An isoleucine, flanked in sequence by glutamates and lying one helical turn from a second isoleucine, marks the site studied here on the ParE toxin of an Opitutae type II toxin-antitoxin system, parDE.

The target's sequence is: MRIILRREAEIELIAAAQYYESIRPGLGAAFLNEAENAFGALVQFPAQWRVIQANVRRGLLRRFPYAFYYWEKIPREELEILSISHSKRHPLYWISRHES

The starting binder, a 90-residue helical miniprotein, is: SRLEEFRKRFKELMAELLRWAKSDESEEEAERQLAAILEGFKELLEEFEPYAAEAKASGTFSPEIEKLLSQLKFMVGALQLMLARARRRR

Predicted complex (target, then binder):
């Protein structure tokens, strides 16, 4: 099982990290490290988070108010991260990314 | 102000990145565009560093200047890694 980030999600991750880095040195790195750990956990337990729409699941970071959205690409055995955003953002803002 | 001009250029580069992320370009064209955006951040950092140094020397250094400096350095590093990863896939 392999983790793949959609380009939009990769940029969202970097943008969030640079925001946290501007608040305090090292906080952006802490944010990235937590996201990496959360994505790594998906390799072992891909179904640990609930399906919220179609075959897309919503996970939460532990220490940061951010949600990430992913789905399993069968038969490729890949998990694709479609988006990561503040957890208060509308949970379906990424829907057009999944349809393309 | 000059600081606001730097901030505006930073925001424009971030907007270019967002458009790049949504583009439907070939892998080769996407890599070239990412490299161009990285060069934009490097150029902005190279212009901003002397400005920040002058502000320190004249006692006008502010938290806003410190934040933008940190953001620029972070973006340059992050995009360098991203580009290196894209090039290894080829």
């Amino acid at each position: 099982m392999r983790i793949i980030l959609r380009r939009e999600a990769e940029i969202e991750l970097i943008a969030a990290a640079q925001y946290y880095e501007s608040i305090r040195p090292g906080l952006g790195a802490a944010f990235l490290n937590e996201a990496e750990n959360a994505f790594g956990a998906l390799v072992q337990f891909p179904a640990q988070w609930r399906v919220i729409q179609a075959n897309v699941r919503r996970g939460l970071l532990r220490r940061f108010p951010y949600a990430f959205y992913y789905w399993e690409k069968i038969p490729r055995e890949e998990l694709e991260i479609l988006s990561i955003s503040h957890s208060k953002r509308h949970p379906l803002y990424w829907i057009s990314r999944h349809e393309s | 102000s000059r600081l606001e001009e730097f901030r505006k250029r930073f925001k424009e580069l971030m907007a270019e990145l967002l458009r790049w992320a949504k583009s439907d370009e070939s892998e080769e064209e996407a890599e070239r565009q990412l490299a161009a955006i990285l060069e934009g951040f490097k150029e902005l950092l190279e212009e901003f560093e002397p400005y920040a140094a002058e502000a320190k020397a004249s006692g006008t250094f502010s938290p806003e200047i410190e934040k933008l400096l940190s953001q620029l350095k972070f973006m340059v590093g992050a995009l360098q890694l991203m580009l290196a990863r894209a090039r290894r896939r080829r």

All structures and statements about binding here come from computation, not experiment. Substitutions are always in the binder, and each mutant is built on and compared with the current lead, initially the starting design.

What happens with tyrosine in place of Ala21 and arginine in place of Met82? The mutant underperforms in silico. Ala21, in helix 1, rests against the target's Arg7, Glu8 and Ile11, while tyrosine keeps only Ile11. In helix 3, arginine gains a salt bridge to target Glu10 but gives up methionine's packing. Binder Gln71 and Ala78 also lose contacts, so the bulkier pair may unseat the helices.

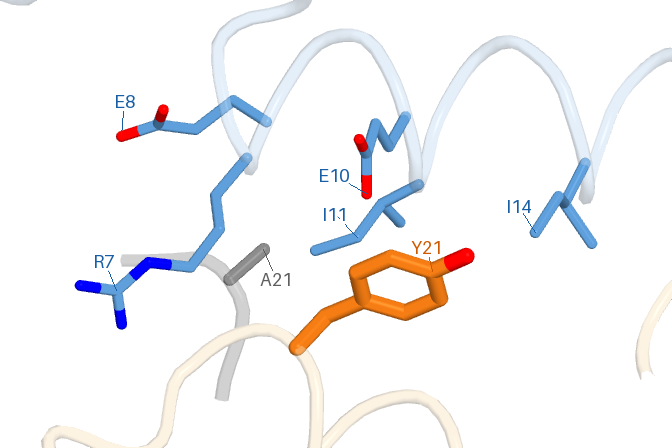
Tyrosine in place of Ala21 near target Arg7, Glu8 and Ile11, with the old side chain gray, the new one orange and target residues blue. Each close-up shows one of several predicted models, with close polar atoms joined by dashes; the text follows the consensus of the predictions, so the two can differ.

How does the binder fare with methionine in place of Leu17 and glutamate in place of Gln71? Predicted binding is about the same, and the current lead stays. Methionine still covers target Ile11, and glutamate preserves the hydrogen bond to target Gln18 and the contact with Ser22. Each seems similar enough to do its predecessor's job.

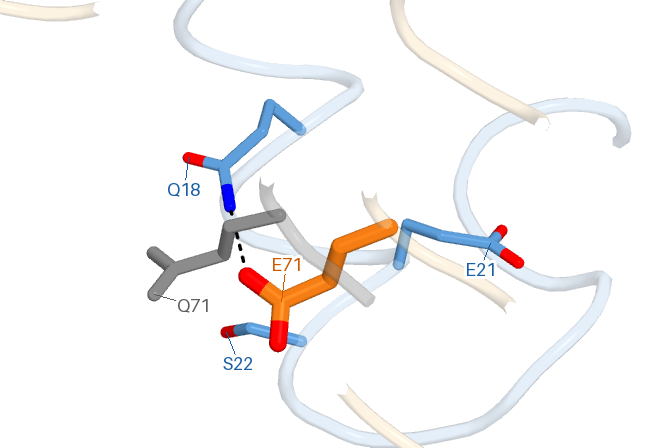
Glutamate in place of Gln71, with target Gln18, Glu21 and Ser22.

What about alanine in place of Phe10 and tyrosine in place of Phe74? Predicted binding is far weaker, and no reliable pose emerges. In the current lead, Phe74 of helix 3 lies against target Ala17, Gln18 and Glu21, while Phe10 of helix 1 only grazes Gln18. The added hydroxyl may fit poorly, or losing a ring may loosen the binder's core.

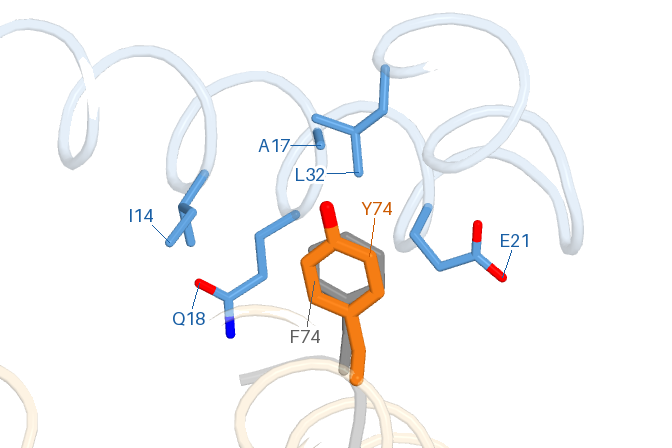
Tyrosine in place of Phe74, with target Ala17, Gln18 and Glu21.

What follows from arginine in place of Lys22 and aspartate in place of Glu27? The mutant ties with the current lead in silico and is not kept. Both substitutions preserve charge, and the two positions merely brush target Glu8 and Arg7, respectively, before and after.

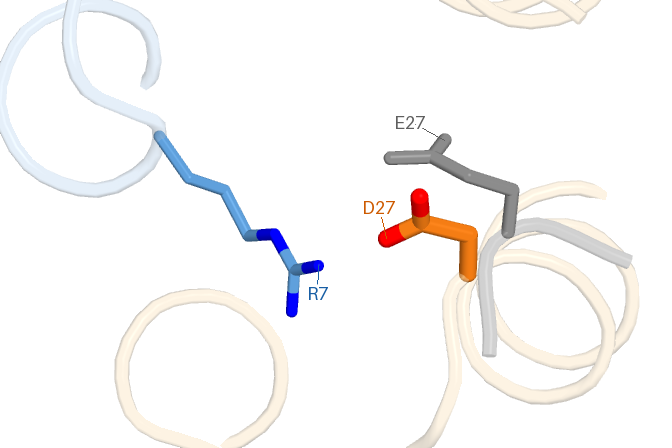
Aspartate in place of Glu27, with target Arg7.

How does lysine do in place of both Leu17 and Ala30? Predicted binding weakens. Lys17 gives up leucine's hold on target Ile11, and Lys30, in helix 2, puts a positive charge near target Arg7. Binder Trp20 and Ala21 both lose contact with that arginine. Lost hydrophobic packing and charge repulsion are both plausible causes.

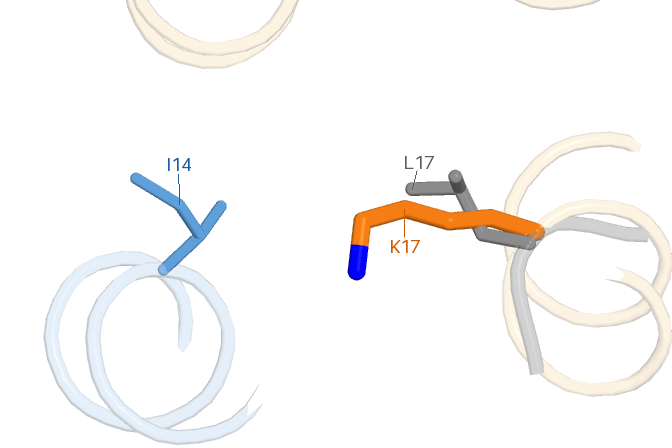
Lysine in place of Leu17 near target Ile14, with the old binder laid onto the new pose.

And lysine in place of both Leu81 and Arg85? This mutant outperforms the starting design in silico and becomes the current lead. In helix 3, Lys85 keeps arginine's salt bridge to target Glu10, and position 81 has no lasting target contact either way. The contacts do not explain the gain.

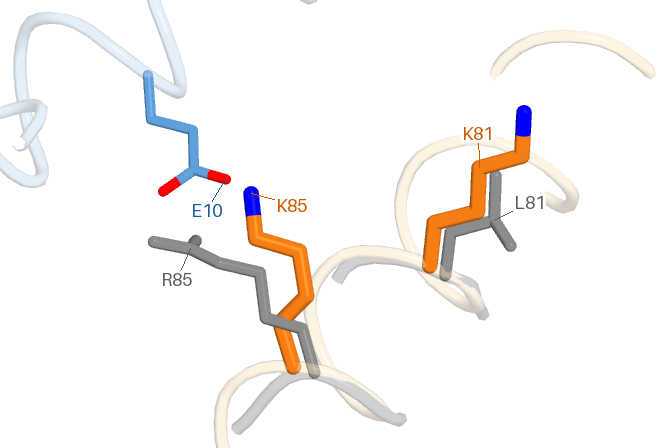
Lysines in place of Arg85 and Leu81, with target Glu10.

What comes of lysine in place of Ser70 and asparagine in place of Met82? The mutant underperforms in silico. Asparagine trades packing on target Glu10 and Ile11 for a hydrogen bond to Glu10. Lysine, like serine, only skims target Glu21, and now Pro25 too. The cost could come from either substitution.

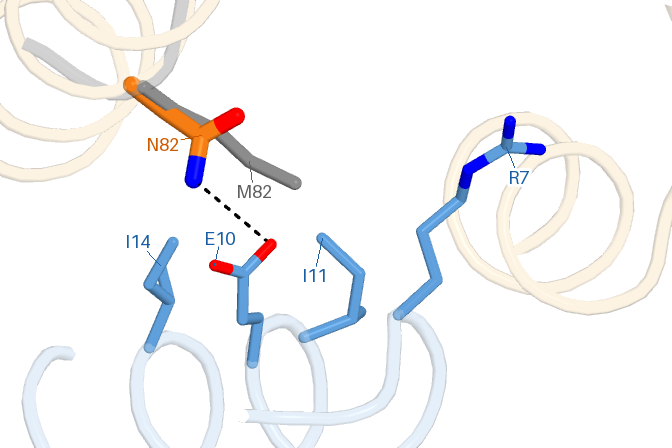
Asparagine in place of Met82, with target Glu10 and Ile11.

What is the effect of alanine in place of Lys22 and asparagine in place of Ala30? Predicted binding hardly moves, so neither is retained. Position 22 stays marginal to target Glu8. Asparagine settles against target Arg7, which also gains a backbone hydrogen bond with binder Ser23, but these extra contacts bring no evident benefit.

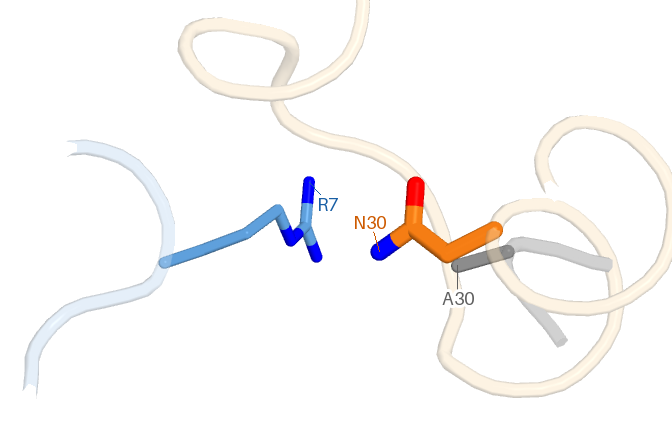
Asparagine in place of Ala30, with target Arg7.

How do lysine in place of Leu18 and leucine in place of Trp20 work out? Predicted binding is stronger, and both pass into the current lead. Leucine keeps tryptophan's contact with target Ile11 but leaves Arg7, while position 18 shifts from grazing Ile11 to grazing Ala15. In helix 3, Gln71 loses its hydrogen bond, but Ser70 now hydrogen-bonds to target Glu21 and touches Pro25, and Met82 reaches Ile14. A smaller hydrophobic residue at 20 may let the binder settle differently, though the lysine could contribute.

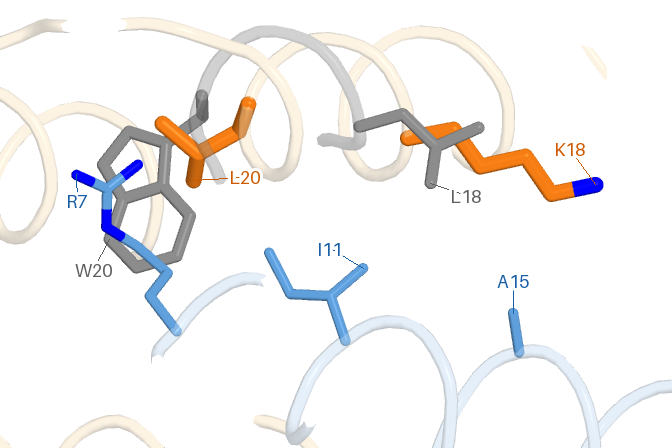
Leucine in place of Trp20 and lysine in place of Leu18, with target Arg7, Ile11 and Ala15.

What do alanine in place of Glu46 and arginine in place of Lys73 do? The computed result is essentially unchanged, as is the current lead. Neither position, in helices 2 and 3 respectively, makes steady contact with the target before or after.

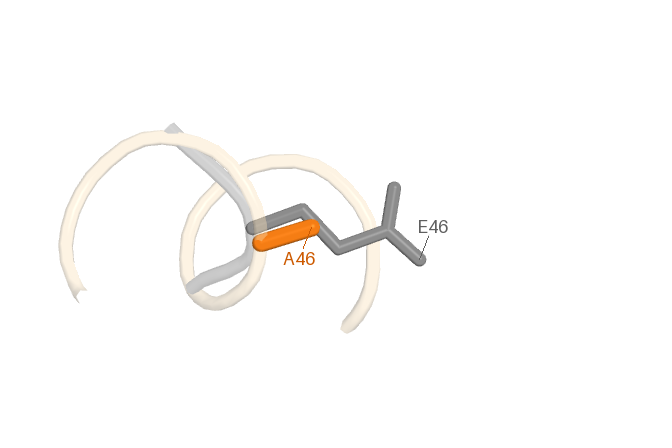
Alanine in place of Glu46, with no target residue near enough to draw.

What happens with glutamine in place of Leu20 and tryptophan in place of Glu27? Predicted binding is weaker. Glutamine makes a backbone hydrogen bond with target Arg7 but no longer packs against Ile11, and tryptophan loses glutamate's faint contact with Arg7. Since both leucine and tryptophan at 20 cover Ile11, lost nonpolar contact is a likely cause.

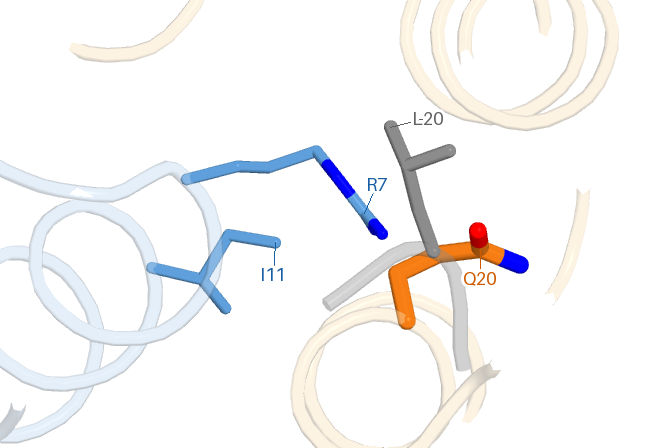
Glutamine in place of Leu20, with target Arg7 and Ile11.

What about histidine in place of Ser70 and tyrosine in place of Ala78? The mutant underperforms by a wide margin in silico. Histidine keeps contact with target Pro25 but loses serine's hydrogen bond to Glu21. Tyrosine retains alanine's contact with target Ile14 and extends to Leu32. Two rings replacing small side chains may hold helix 3 away from its preferred seat.

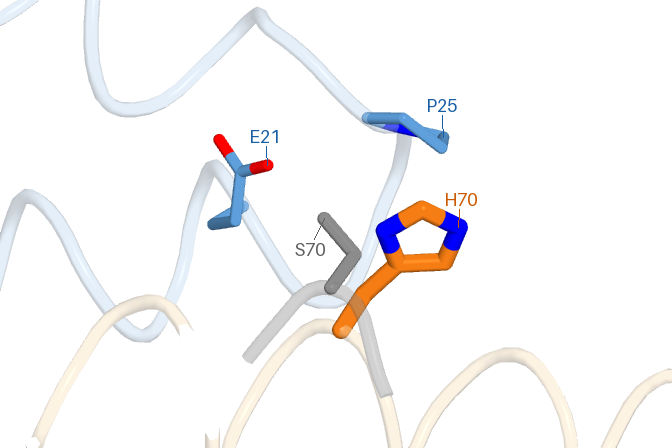
Histidine in place of Ser70, with target Glu21 and Pro25.

How does the design respond to glutamate in place of Leu17 and alanine in place of Ser23? Predicted binding falls sharply. Glutamate only grazes target Ile11 and Ile14, and binder Met14 loses contact with target Ala15. Loop position 23 remains peripheral to target Arg7. With methionine tolerated at 17 and both charged residues appearing in weaker mutants, this position probably needs to be hydrophobic.

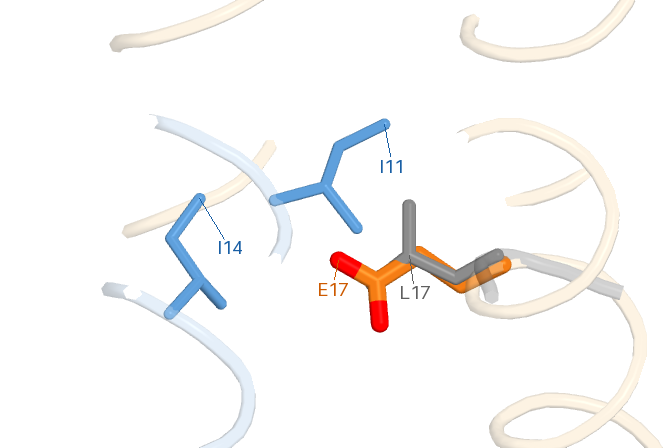
Glutamate in place of Leu17, with target Ile11 and Ile14.

What results from arginine in place of Met14 and glutamine in place of Ser23? In silico, the mutant underperforms. Methionine in helix 1 lies across target Ala15 and Gln18, whereas arginine offers only a hydrogen bond to Gln18. Gln23 adds a backbone hydrogen bond with target Arg7. The new polar contacts apparently do not repay the lost packing, although altering the loop serine may also cost something.

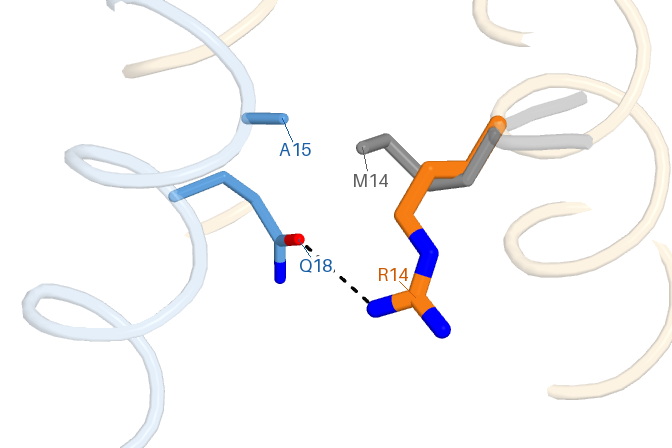
Arginine in place of Met14, with target Ala15 and Gln18.

How about asparagine in place of Phe10 and histidine in place of Gln71? Predicted binding is much weaker. Phe10 packs against target Gln18 in the current lead, a contact asparagine loses. Histidine leaves target Ser22 to lean on and hydrogen-bond with Gln18. Binder Met14, Ser70 and Lys85 lose contacts too, suggesting a broad shift. Both mutants lacking Phe10 do far worse, which implicates the ring without isolating it.

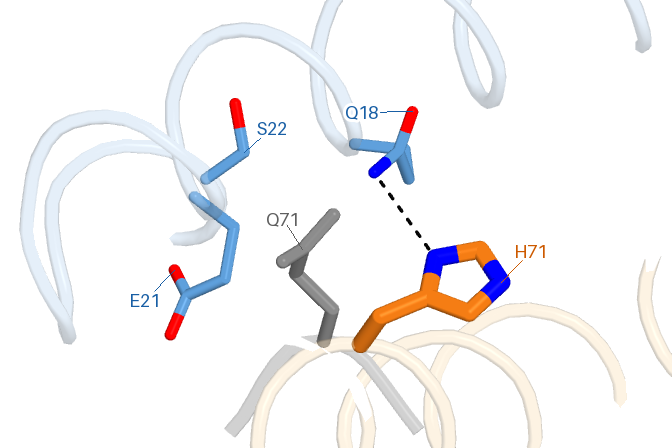
Histidine in place of Gln71, with target Gln18, Glu21 and Ser22.

What changes with alanine in place of Glu25 and serine in place of Lys67? The mutant outperforms the current lead in silico and replaces it. Ala25, in a loop, makes a backbone hydrogen bond with target Arg7, and Ser67, in helix 3, bonds to the backbone of target Ser22; their predecessors hardly touched these partners. Binder Gln71 regains its bond to target Gln18, and Leu79 meets Ile14. Shorter side chains may allow a closer approach at both ends.

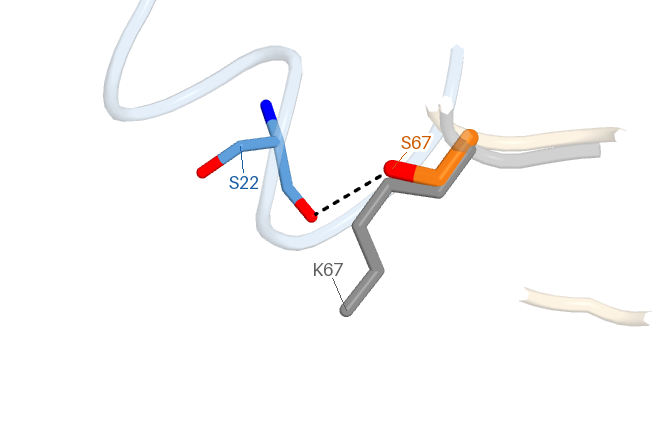
Serine in place of Lys67, with target Ser22.

What is the outcome with glycine in place of Ala21 and serine in place of Met82? Predicted binding stays about level, and neither is adopted. Glycine only brushes target Ile11, and serine swaps packing on Glu10, Ile11 and Ile14 for a hydrogen bond to Glu10. Binder Leu20 and Ala78 lose contacts, and the Lys85 salt bridge disappears. The contacts do not explain the tie, but it shows that the predictions do not strictly require Met82.

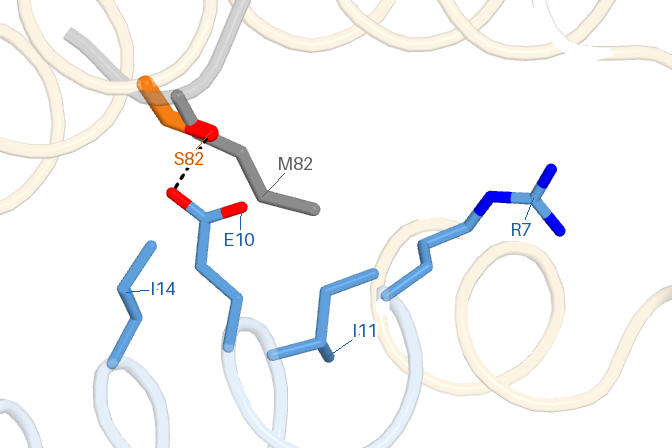
Serine in place of Met82, with target Glu10, Ile11 and Ile14.

The best design overall carries Lys18, Leu20, Ala25, Ser67, Lys81 and Lys85, and far outperforms the start in silico, with a confidently modelled interface.

Its sequence is: SRLEEFRKRFKELMAELKRLAKSDASEEEAERQLAAILEGFKELLEEFEPYAAEAKASGTFSPEIESLLSQLKFMVGALQKMLAKARRRR

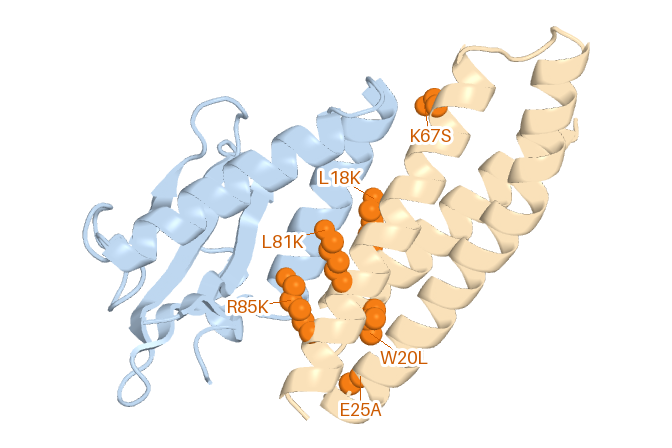
The final complex, with the target pale blue, the binder pale orange and side chains that differ from the start as orange spheres.

For this target, the predictions favor hydrophobic cover for Ile11, from leucine or methionine at binder position 17 and leucine at 20. Binder Met75, Ala78, Leu79 and Met82 cover target Ile14, while Phe10, Met14 and Phe74 gather around target Gln18. Polar contacts complete the interface: binder Ser67, Ser70 and Gln71 bond to target Ser22, Glu21 and Gln18, respectively, and Lys85 pairs with target Glu10, though that salt bridge appears dispensable.

Because substitutions came in pairs, individual preferences remain inferences. The predictions favor keeping both phenylalanines and keeping binder positions 21, 67, 70 and 78 small. They disfavor charged or polar side chains at 14, 17 and 20, and a positive charge beside target Arg7.